Engineer: The target is a DUF3568 family protein from Planctomycetota, and the binder is a 65-residue minibinder.
Target sequence: MKTRIIWAALLSTVALAPLGCKTTIVDPVSQSRATYRMGKLTAEEPREIDAVYTASEQAMSELGLKVVQRTKDALQAELVARDAQDKKVSVKLLSITKDTTRVTIDISPVEKAQRIHSAIRDNLGL
Starting binder: SNFIPSPSFERRFERLLELHRRFTEGGDEEAEDENWDLIAELSSEGPGANAVIRERFYAAVEAAQ

Computed backbone of the complex, before any changes:
């Protein structure tokens, strides 16, 4: 009995946000929630930063993104890569709690950011 | 452990906690940018700094819940 899922999928895109503001995105496959604003997709994942870092690195490799810079410290990390058109993509990770990590994917258009985000979540088993 | 936080490190770590609260609770984007730079600064203080930062940060965030 899943009639609410069909209903939620039709209403889950809140595209009525004010002009020039963030857009809330619900991935219909994973039911994850993300915000896209100013060329950046932001989401919080229920996983520790070390696991998210590994999943992000794997996702970039799987999508054919060439990682050119890696930085990682106590509570944050960044992966910088180039896509097939030599466009820069950045994935920034920030520890929010021991078990929650904020992910920021800096690439346009939103569909490219969503693809990376979905791959990261797949590698986290989400 | 050989890492002994200085008084300056301690003051900046308290600043880090305040910035984290501002952006996670209030959405303060300037606090988020400053927090990023401050984490990097504290992480470079010496061997063992990362472990001290993680231990204290997670304890403080858990205690605030």
């Amino acid at each position: 009995m899943k009639t609410r899922i069909i209903w939620a999928a039709l209403l889950s895109t809140v595209a009525l946000a004010p002009l020039g503001c963030k857009t809330t995105i619900v991935d219909p496959v994973s039911q994850s929630r993300a915000t896209y604003r100013m060329g950046k997709l932001t989401a919080e994942e229920p996983r520790e930063i070390d696991a998210v870092y590994t999943a992000s690195e794997q996702a970039m490799s799987e999508l054919g993104l060439k990682v050119v810079q890696r930085t990682k410290d106590a509570l944050q990390a960044e992966l910088v890569a180039r896509d097939a058109q030599d466009k820069k993509v950045s994935v920034k990770l920030l520890s929010i709690t021991k078990d929650t990590t904020r992910v920021t994917i800096d690439i346009s258009p939103v569909e490219k950011a969503q693809r990376i985000h979905s791959a990261i979540r797949d590698n986290l088993g989400l | 452990s050989n890492f002994i936080p200085s008084p300056s490190f301690e003051r900046r770590f308290e600043r880090l906690l305040e910035l984290h609260r501002r952006f996670t609770e209030g959405g303060d984007e300037e606090a988020e940018d400053e927090n990023w730079d401050l984490i990097a600064e504290l992480s470079s203080e010496g061997p063992g700094a990362n472990a001290v930062i993680r231990e204290r940060f997670y304890a403080a965030v858990e205690a605030a819940q």
All structures here are computed, and each effect reported rests on how a structure prediction model scores the interface, not on a measurement. The first round makes two changes to the binder, A40P in helix 2 and Y58R in helix 3. What happens?

Analyst: Predicted binding is essentially unchanged, so the starting design stays the parent. Tyr58 lies against target Leu75, Ser95, Thr97 and Lys98 and hydrogen-bonds to Ser95; Arg58 keeps only the contact with Lys98. Position 40 grazes target Asp73 and Gln76 before and after. Trp36 loses its backbone hydrogen bond to target Gln76, while Phe23 gains contact with target Ile96. These small gains may offset the losses.

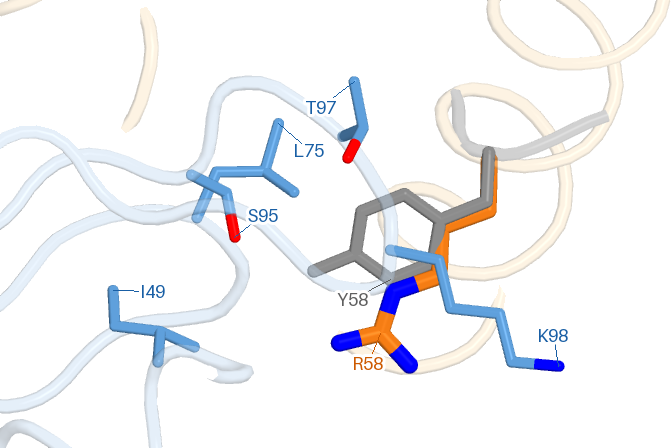
Close-up of Y58R, with the old side chain in gray, the new one in orange and target residues including Leu75, Ser95, Thr97 and Lys98 in blue. Each close-up shows one of several predicted models, with close polar atoms joined by dashes; a bond that most other predictions lack is treated as absent in the text.

Engineer: Next, A40G in helix 2 comes with R54Y in helix 3. Does losing the arginine matter?

Analyst: Not noticeably: predicted binding is about the same, and the parent stands. Arg54 forms a salt bridge with target Asp50 and hydrogen-bonds to the backbone of target Ala74. Tyr54 gives up both but still rests on Ala74. Gly40 touches the target as lightly as Ala40 did. The arginine's polar contacts seem dispensable here, perhaps because the tyrosine ring still covers Ala74.

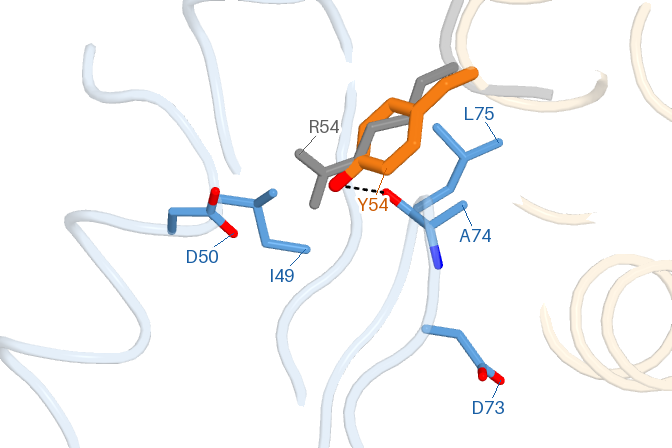
Close-up of R54Y, with target residues including Asp50, Asp73, Ala74 and Leu75.

Engineer: The following round pairs R54K with Y58M, both in helix 3. Lysine keeps the charge, and methionine swaps an aromatic ring for a flexible chain.

Analyst: Again the prediction hardly moves, and the parent is kept. Lys54 only brushes target Asp50, Ala74 and Leu75, without arginine's salt bridge. Met58 holds on to Thr97 and Lys98 but loses Leu75, Ser95 and the hydrogen bond. Nearby, Asn50 picks up a hydrogen bond to the backbone of target Ala74, which may compensate in part.

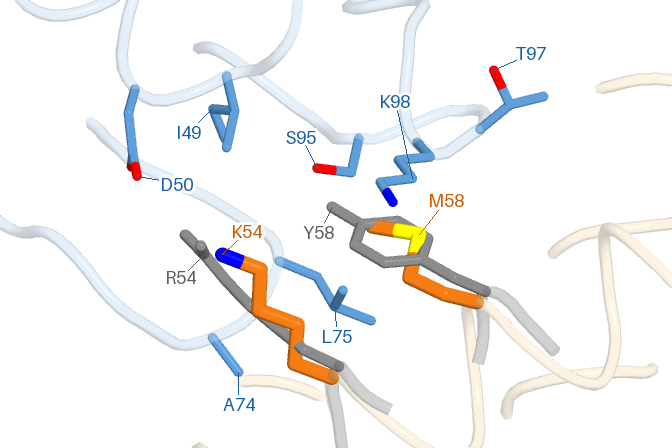
Close-up of Y58M and R54K, with target residues including Asp50, Ala74, Leu75, Thr97 and Lys98.

Engineer: Now E29Q in helix 2 and Y58Q in helix 3. Both new side chains are neutral and polar.

Analyst: Predicted binding is sharply reduced, so the parent is retained. Glu29 makes a salt bridge with target Arg37, and Gln29 has no lasting contact with the target. Gln58 keeps only Lys98 from tyrosine's set. The pair can't be separated strictly, but position 58 has already taken arginine and methionine without a drop, so the lost negative charge at 29 is the likelier cause.

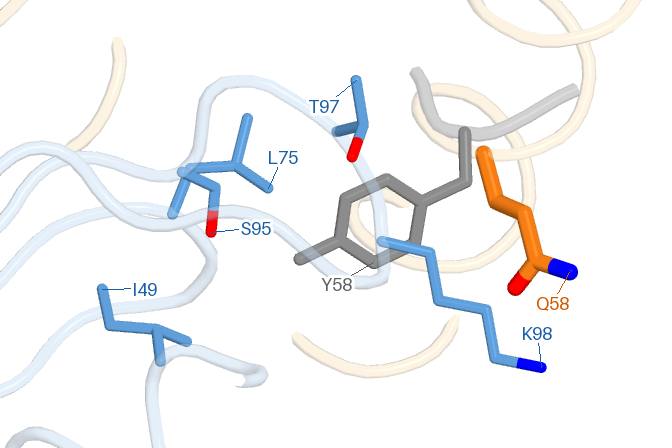
Close-up of Y58Q, with target residues including Leu75, Ser95, Thr97 and Lys98.

Engineer: This round combines E32V in helix 2 with Y58F in helix 3. One change removes a charge, the other a hydroxyl.

Analyst: The modelled interface improves, and this design becomes the parent. Glu32 forms a salt bridge with target Arg102; Val32 merely skims Leu94 and Arg102. Phe58 keeps all four of tyrosine's neighbours, losing only the hydrogen bond to Ser95. Meanwhile Glu29 gains a salt bridge with Arg102, so the target's arginine still has a negatively charged partner. Which change brings the gain isn't settled by this round.

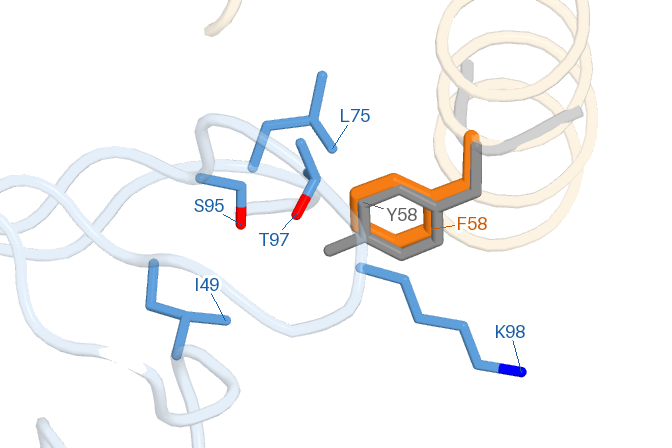
Close-up of Y58F, with target residues including Leu75, Ser95, Thr97 and Lys98.

Engineer: From that parent, S43M in helix 2 is joined by F58L in helix 3. Both new side chains are greasy.

Analyst: The modelled interface deteriorates badly, and the parent holds. In the parent, Ser43 touches target Asp73 and hydrogen-bonds to the backbone of Ala74, while Phe58 covers Leu75, Ser95, Thr97 and Lys98. With both changed, the model can't place the binder reliably, so the new contacts can't be read. Methionine can't replace serine's hydrogen bond, which may contribute, but the two changes remain entangled.

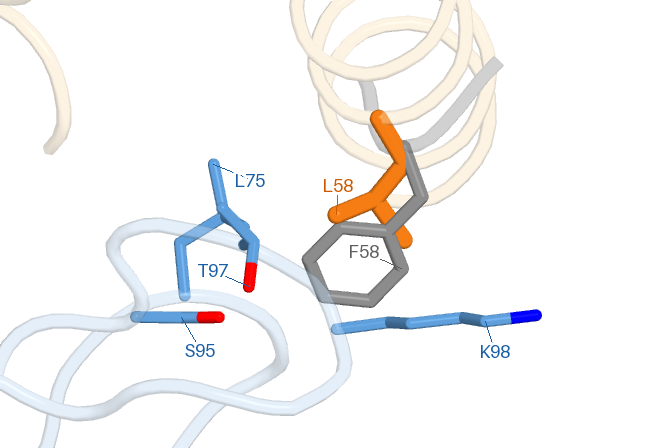
Close-up of F58L, with target residues Leu75, Ser95, Thr97 and Lys98.

Engineer: Next come N50D and F58Y, both in helix 3. The second restores the original tyrosine.

Analyst: Predicted binding stays level, and the parent is unchanged. Tyr58 regains its hydrogen bond to target Ser95 and keeps the other contacts. Asp50 adds contact with target Asp73 and a hydrogen bond to the backbone of Ala74, where Asn50 only touched Ala74. The extra contacts bring no predicted benefit; placing one aspartate beside another may cancel some of it.

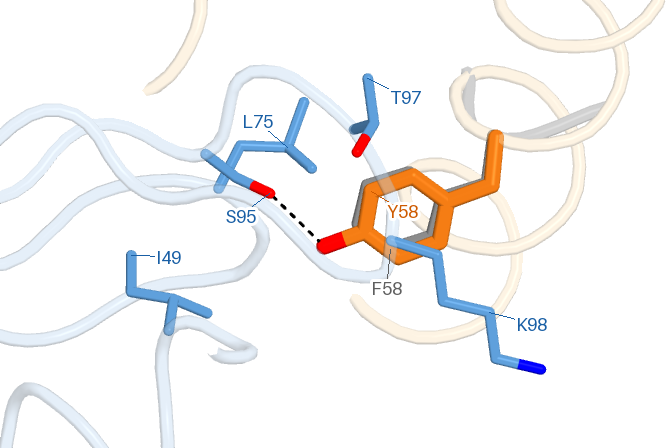
Close-up of F58Y, with target residues including Leu75, Ser95, Thr97 and Lys98.

Engineer: What about I39R in helix 2 with R54D in helix 3?

Analyst: Predicted binding falls steeply, and the parent survives. Ile39 sits against target Leu75 and Gln76. Arg39 keeps both, reaches Leu94 and hydrogen-bonds to the backbone of Leu75 and Ser95, so the count of contacts alone would mislead. Elsewhere, Ser43 loses its contacts with Asp73 and Ala74, and Asp54 loses arginine's hydrogen bond to Ala74's backbone. Putting a charge where a greasy side chain sat is one plausible cost, though either change could be responsible.

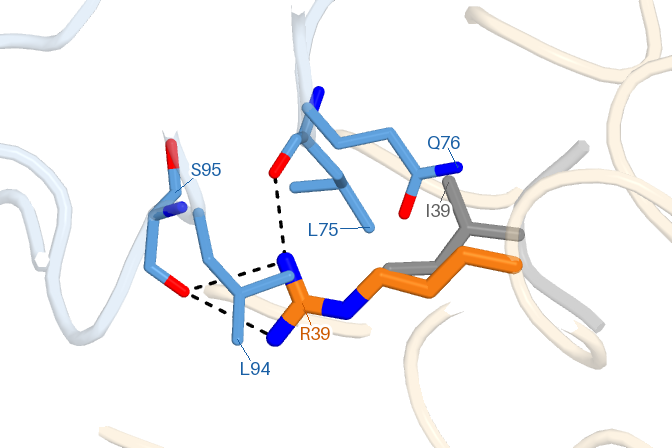
Close-up of I39R, with target residues Leu75, Gln76, Leu94 and Ser95.

Engineer: Helix 1 is next, with L16H and H20I together. A histidine leaves one position and another appears nearby.

Analyst: This is much worse by prediction, so the parent remains. His20 touches target Ile96 and hydrogen-bonds to its backbone; Ile20 finds no stable partner on the target. His16 does settle on Leu75, which Leu16 only grazed, but the whole binder shifts in the model. Isoleucine's side chain can't make histidine's hydrogen bond, a likely part of the loss.

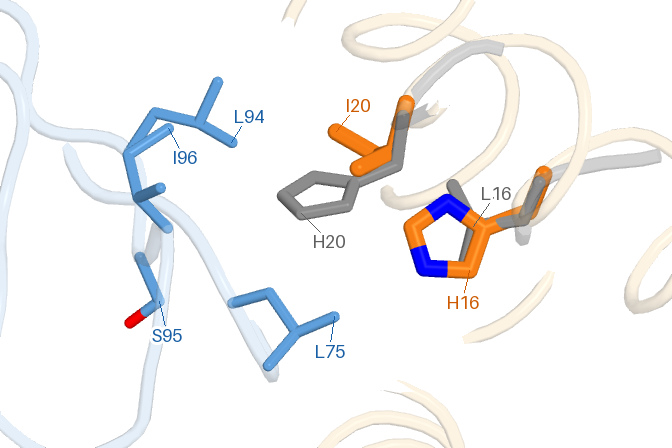
Close-up of H20I and L16H, with target residues Leu75, Leu94, Ser95 and Ile96.

Engineer: Back to helix 3, with F58Y and V61L.

Analyst: No real change in predicted binding, and the parent stays. Tyr58 trades contact with target Ser95 for a hydrogen bond to it, keeping Leu75, Thr97 and Lys98. Leu61 rests on Thr97 just as Val61 did. The two greasy side chains are similar enough that a neutral result is unsurprising.

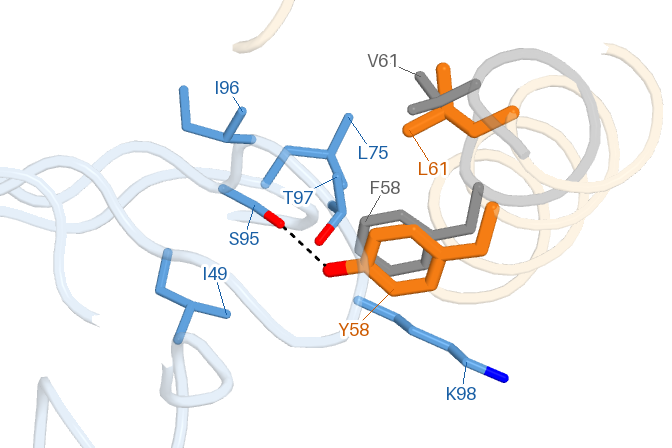
Close-up of F58Y and V61L, with target residues including Leu75, Ser95, Thr97 and Lys98.

Engineer: The next pair is S1Q, in the loop at the binder's start, and F58Y once more.

Analyst: Predicted binding is unchanged, and so is the parent. Neither Ser1 nor Gln1 has a steady contact with the target, so this round comes close to testing F58Y alone. Tyr58 keeps phenylalanine's four neighbours and adds the hydrogen bond to Ser95, with no visible gain. That suggests the earlier improvement came mostly from E32V rather than Y58F.

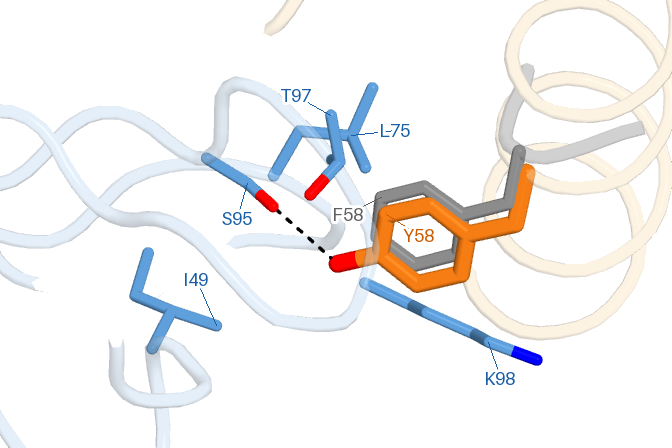
Close-up of F58Y, with target residues including Leu75, Ser95, Thr97 and Lys98.

Engineer: Now N35Q in helix 2 and F57V in helix 3. Both look modest.

Analyst: Yet the modelled interface deteriorates severely, leaving the parent in place. Gln35 skims target Gln76 and Leu94 as Asn35 did, and Val57 still meets Leu75 as Phe57 did. His20 loses contact with Ile96. Valine is smaller than phenylalanine and may fill the space less well, but the listed contacts don't account for so large a fall.

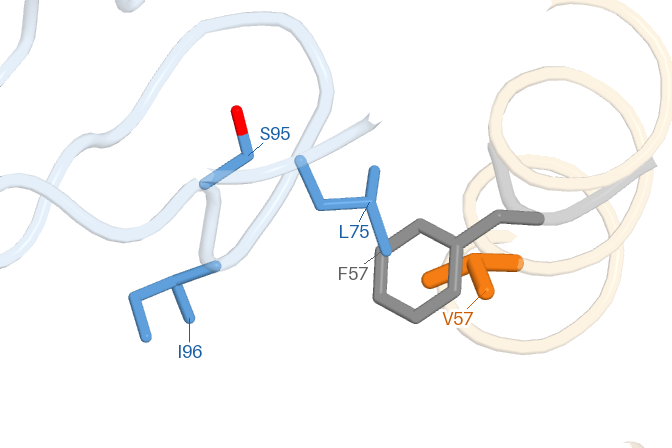
Close-up of F57V, with target residues Leu75, Ser95 and Ile96.

Engineer: This round adds two large aromatics, T24Y in helix 1 and V32W in helix 2.

Analyst: Despite many new contacts, predicted binding is about level, and the parent is kept. Thr24 only grazed target Ile96; Tyr24 reaches Glu44, Leu94, Ile96 and Arg102, with hydrogen bonds to Glu44 and Arg102. Trp32 covers Gln76, Ala77, Lys92, Leu93 and Leu94. In exchange, His20 and Phe23 lose Ile96. The gains may be paid for by that rearrangement.

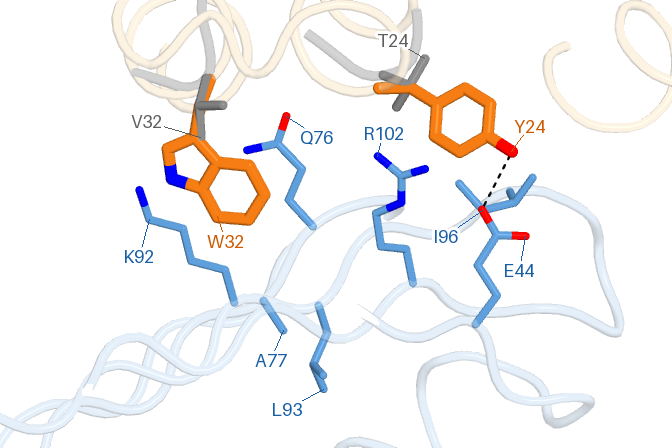
Close-up of V32W and T24Y, the old binder laid onto the new pose, with target residues including Glu44, Gln76, Lys92, Ile96 and Arg102.

Engineer: I39H in helix 2 now comes with R54L in helix 3.

Analyst: Predicted binding drops heavily, and the parent is retained. His39 keeps target Leu75 and Gln76 and adds a hydrogen bond to Gln76. Leu54 stays on Ala74 without arginine's hydrogen bond. Ser43 again loses Asp73 and Ala74, and Ile53 loses Ala74. A polar side chain at 39 may suit this greasy spot poorly, but position 54 changed here too.

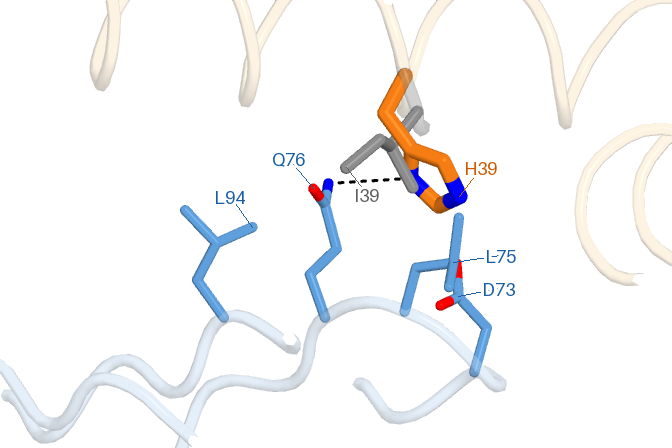
Close-up of I39H, with target residues Asp73, Leu75, Gln76 and Leu94.

Engineer: Next, N35F in helix 2 and F57L in helix 3.

Analyst: The prediction is about even, so the parent stands. Phe35 settles on target Leu94, which Asn35 only grazed, while Leu57 slackens its hold on Leu75. Asn50 gains a hydrogen bond to Asp73, but Ser43 loses contact there. The new greasy contact at 35 may balance the weaker one at 57.

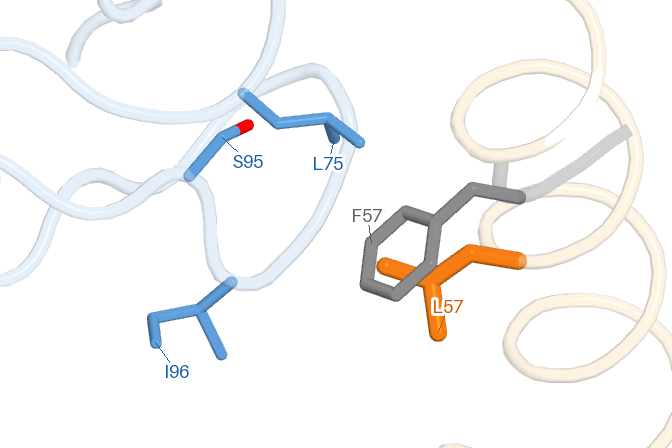
Close-up of F57L, with target residues Leu75, Ser95 and Ile96.

Engineer: What do N35Y in helix 2 and N50W in helix 3 do?

Analyst: Predicted binding is reduced, and the parent carries on. Tyr35 rests on target Leu94, and Trp50 spreads over Lys72, Asp73 and Ala74, where Asn50 touched only Ala74. His20 loses Ile96. Tryptophan's bulk may strain the fit, though the contacts don't single out either change.

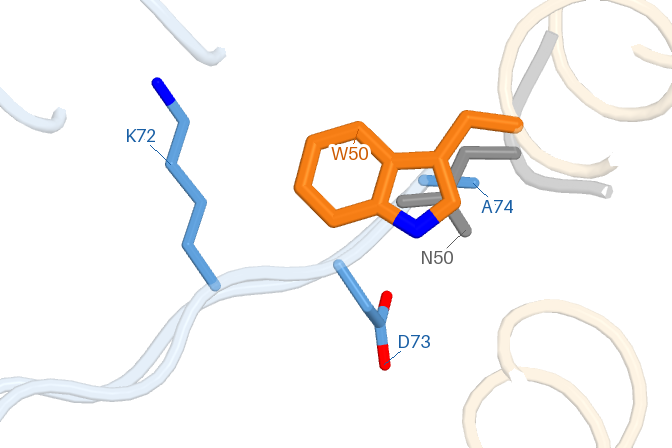
Close-up of N50W, with target residues Lys72, Asp73 and Ala74.

Engineer: The next round moves a tryptophan's worth of bulk, with W36Q in helix 2 and F57W in helix 3.

Analyst: Predicted binding is greatly reduced, and the parent remains. Trp36 lies across target Gln76, Ala77, Glu78 and Lys92; Gln36 keeps Gln76, adds Leu94 and loses the rest. Trp57 extends from Leu75 to Ser95, Ile96 and Thr97, but Phe58 gives up Ser95 and Thr97. Losing the broad aromatic surface at 36 is a likely cost, with the crowding at 57 a possible second.

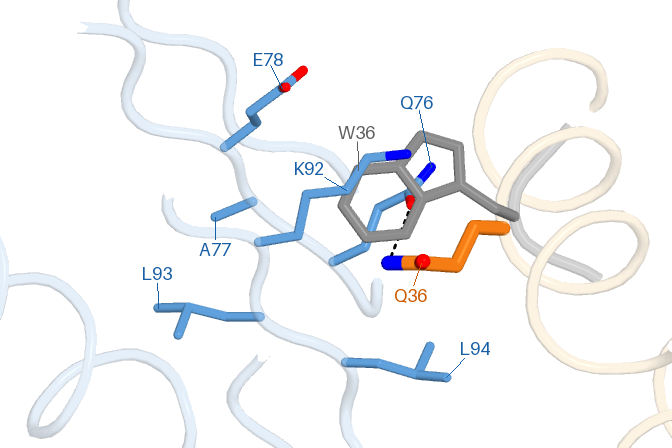
Close-up of W36Q, with target residues including Gln76, Ala77, Glu78 and Lys92.

Engineer: Now S43N in helix 2 and R54Y in helix 3.

Analyst: The modelled interface improves, and this design becomes the parent. Asn43 keeps serine's contact with target Asp73 and its hydrogen bond to Ala74's backbone, and adds contact with Ala74 itself. Tyr54 only skims Ala74 and Lys98, losing arginine's hydrogen bond. Asn50 gains a hydrogen bond to Asp73. Asparagine is polar like serine but larger, which may help it hold this edge; still, the two changes arrive together.

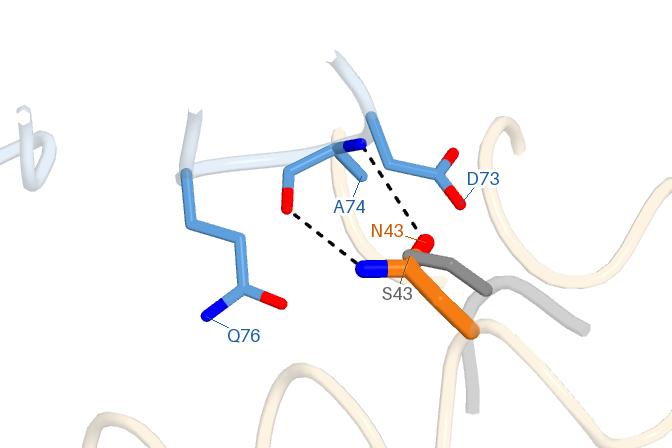
Close-up of S43N, with target residues Asp73, Ala74 and Gln76.

Engineer: From there, E29A in helix 2 and Q65M in the loop at the binder's end.

Analyst: Predicted binding collapses, so the parent is kept. Glu29 holds a salt bridge with target Arg102, and Ala29 reaches nothing. Met65 loses even the light touch Gln65 had on Thr97. Trp36 also loses Leu94, and Asn50 its hydrogen bond to Asp73. The missing negative charge is the likeliest reason, as position 65 contributes little.

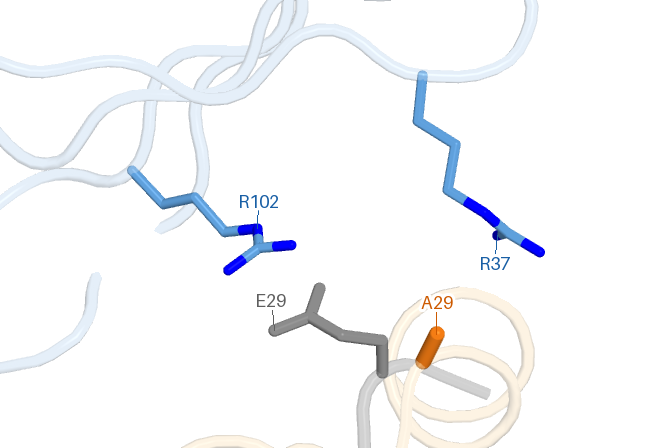
Close-up of E29A, with target residues Arg37 and Arg102.

Engineer: Which design is best overall, then?

Analyst: The parent that came out of S43N and R54Y. It also carries E32V and Y58F, and its predicted binding is far better than the starting design's.
Final binder: SNFIPSPSFERRFERLLELHRRFTEGGDEEAVDENWDLIAELNSEGPGANAVIYERFFAAVEAAQ

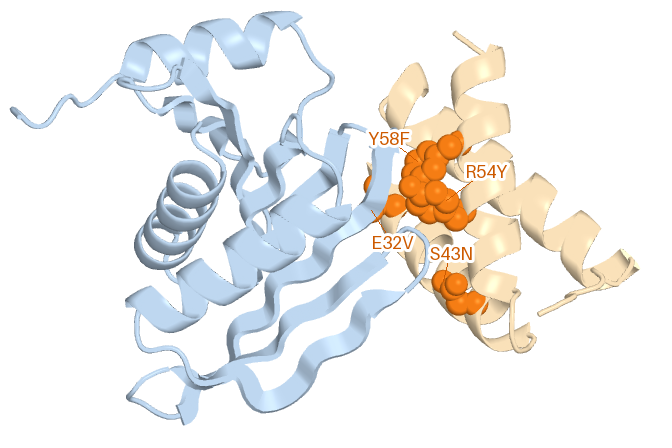
The whole final complex, with the target in pale blue, the binder in pale orange and the side chains that differ from the start as orange spheres.

Engineer: What does this target want from a binder?

Analyst: The predictions favor a greasy, partly aromatic core with a few well-placed polar contacts. Trp36 covers target Gln76, Glu78, Lys92 and Leu94, while Ile39, Ile53 and Phe57 gather around Leu75. Keep 39 greasy: arginine and histidine both coincide with steep losses, though 54 changed each time. At 57, phenylalanine is the safest choice. Leucine held level beside N35F, but valine and tryptophan each appeared in a losing pair.

At 58, an aromatic suits target Leu75, Ser95, Thr97 and Lys98, and phenylalanine and tyrosine look interchangeable. Position 29 wants a negative charge facing the target's arginines, since glutamine and alanine both accompany large losses. Position 32 needs no such charge, and valine serves well. His20 is worth keeping for Ile96, and a small polar residue at 43, asparagine above all, for Asp73 and Ala74. Position 54 is more forgiving, accepting tyrosine or lysine.

Avoid removing Glu29, making 39 polar, or judging a change by its number of contacts: several rounds gained contacts and still fell. Because changes came in pairs, most of these lessons are likely rather than settled.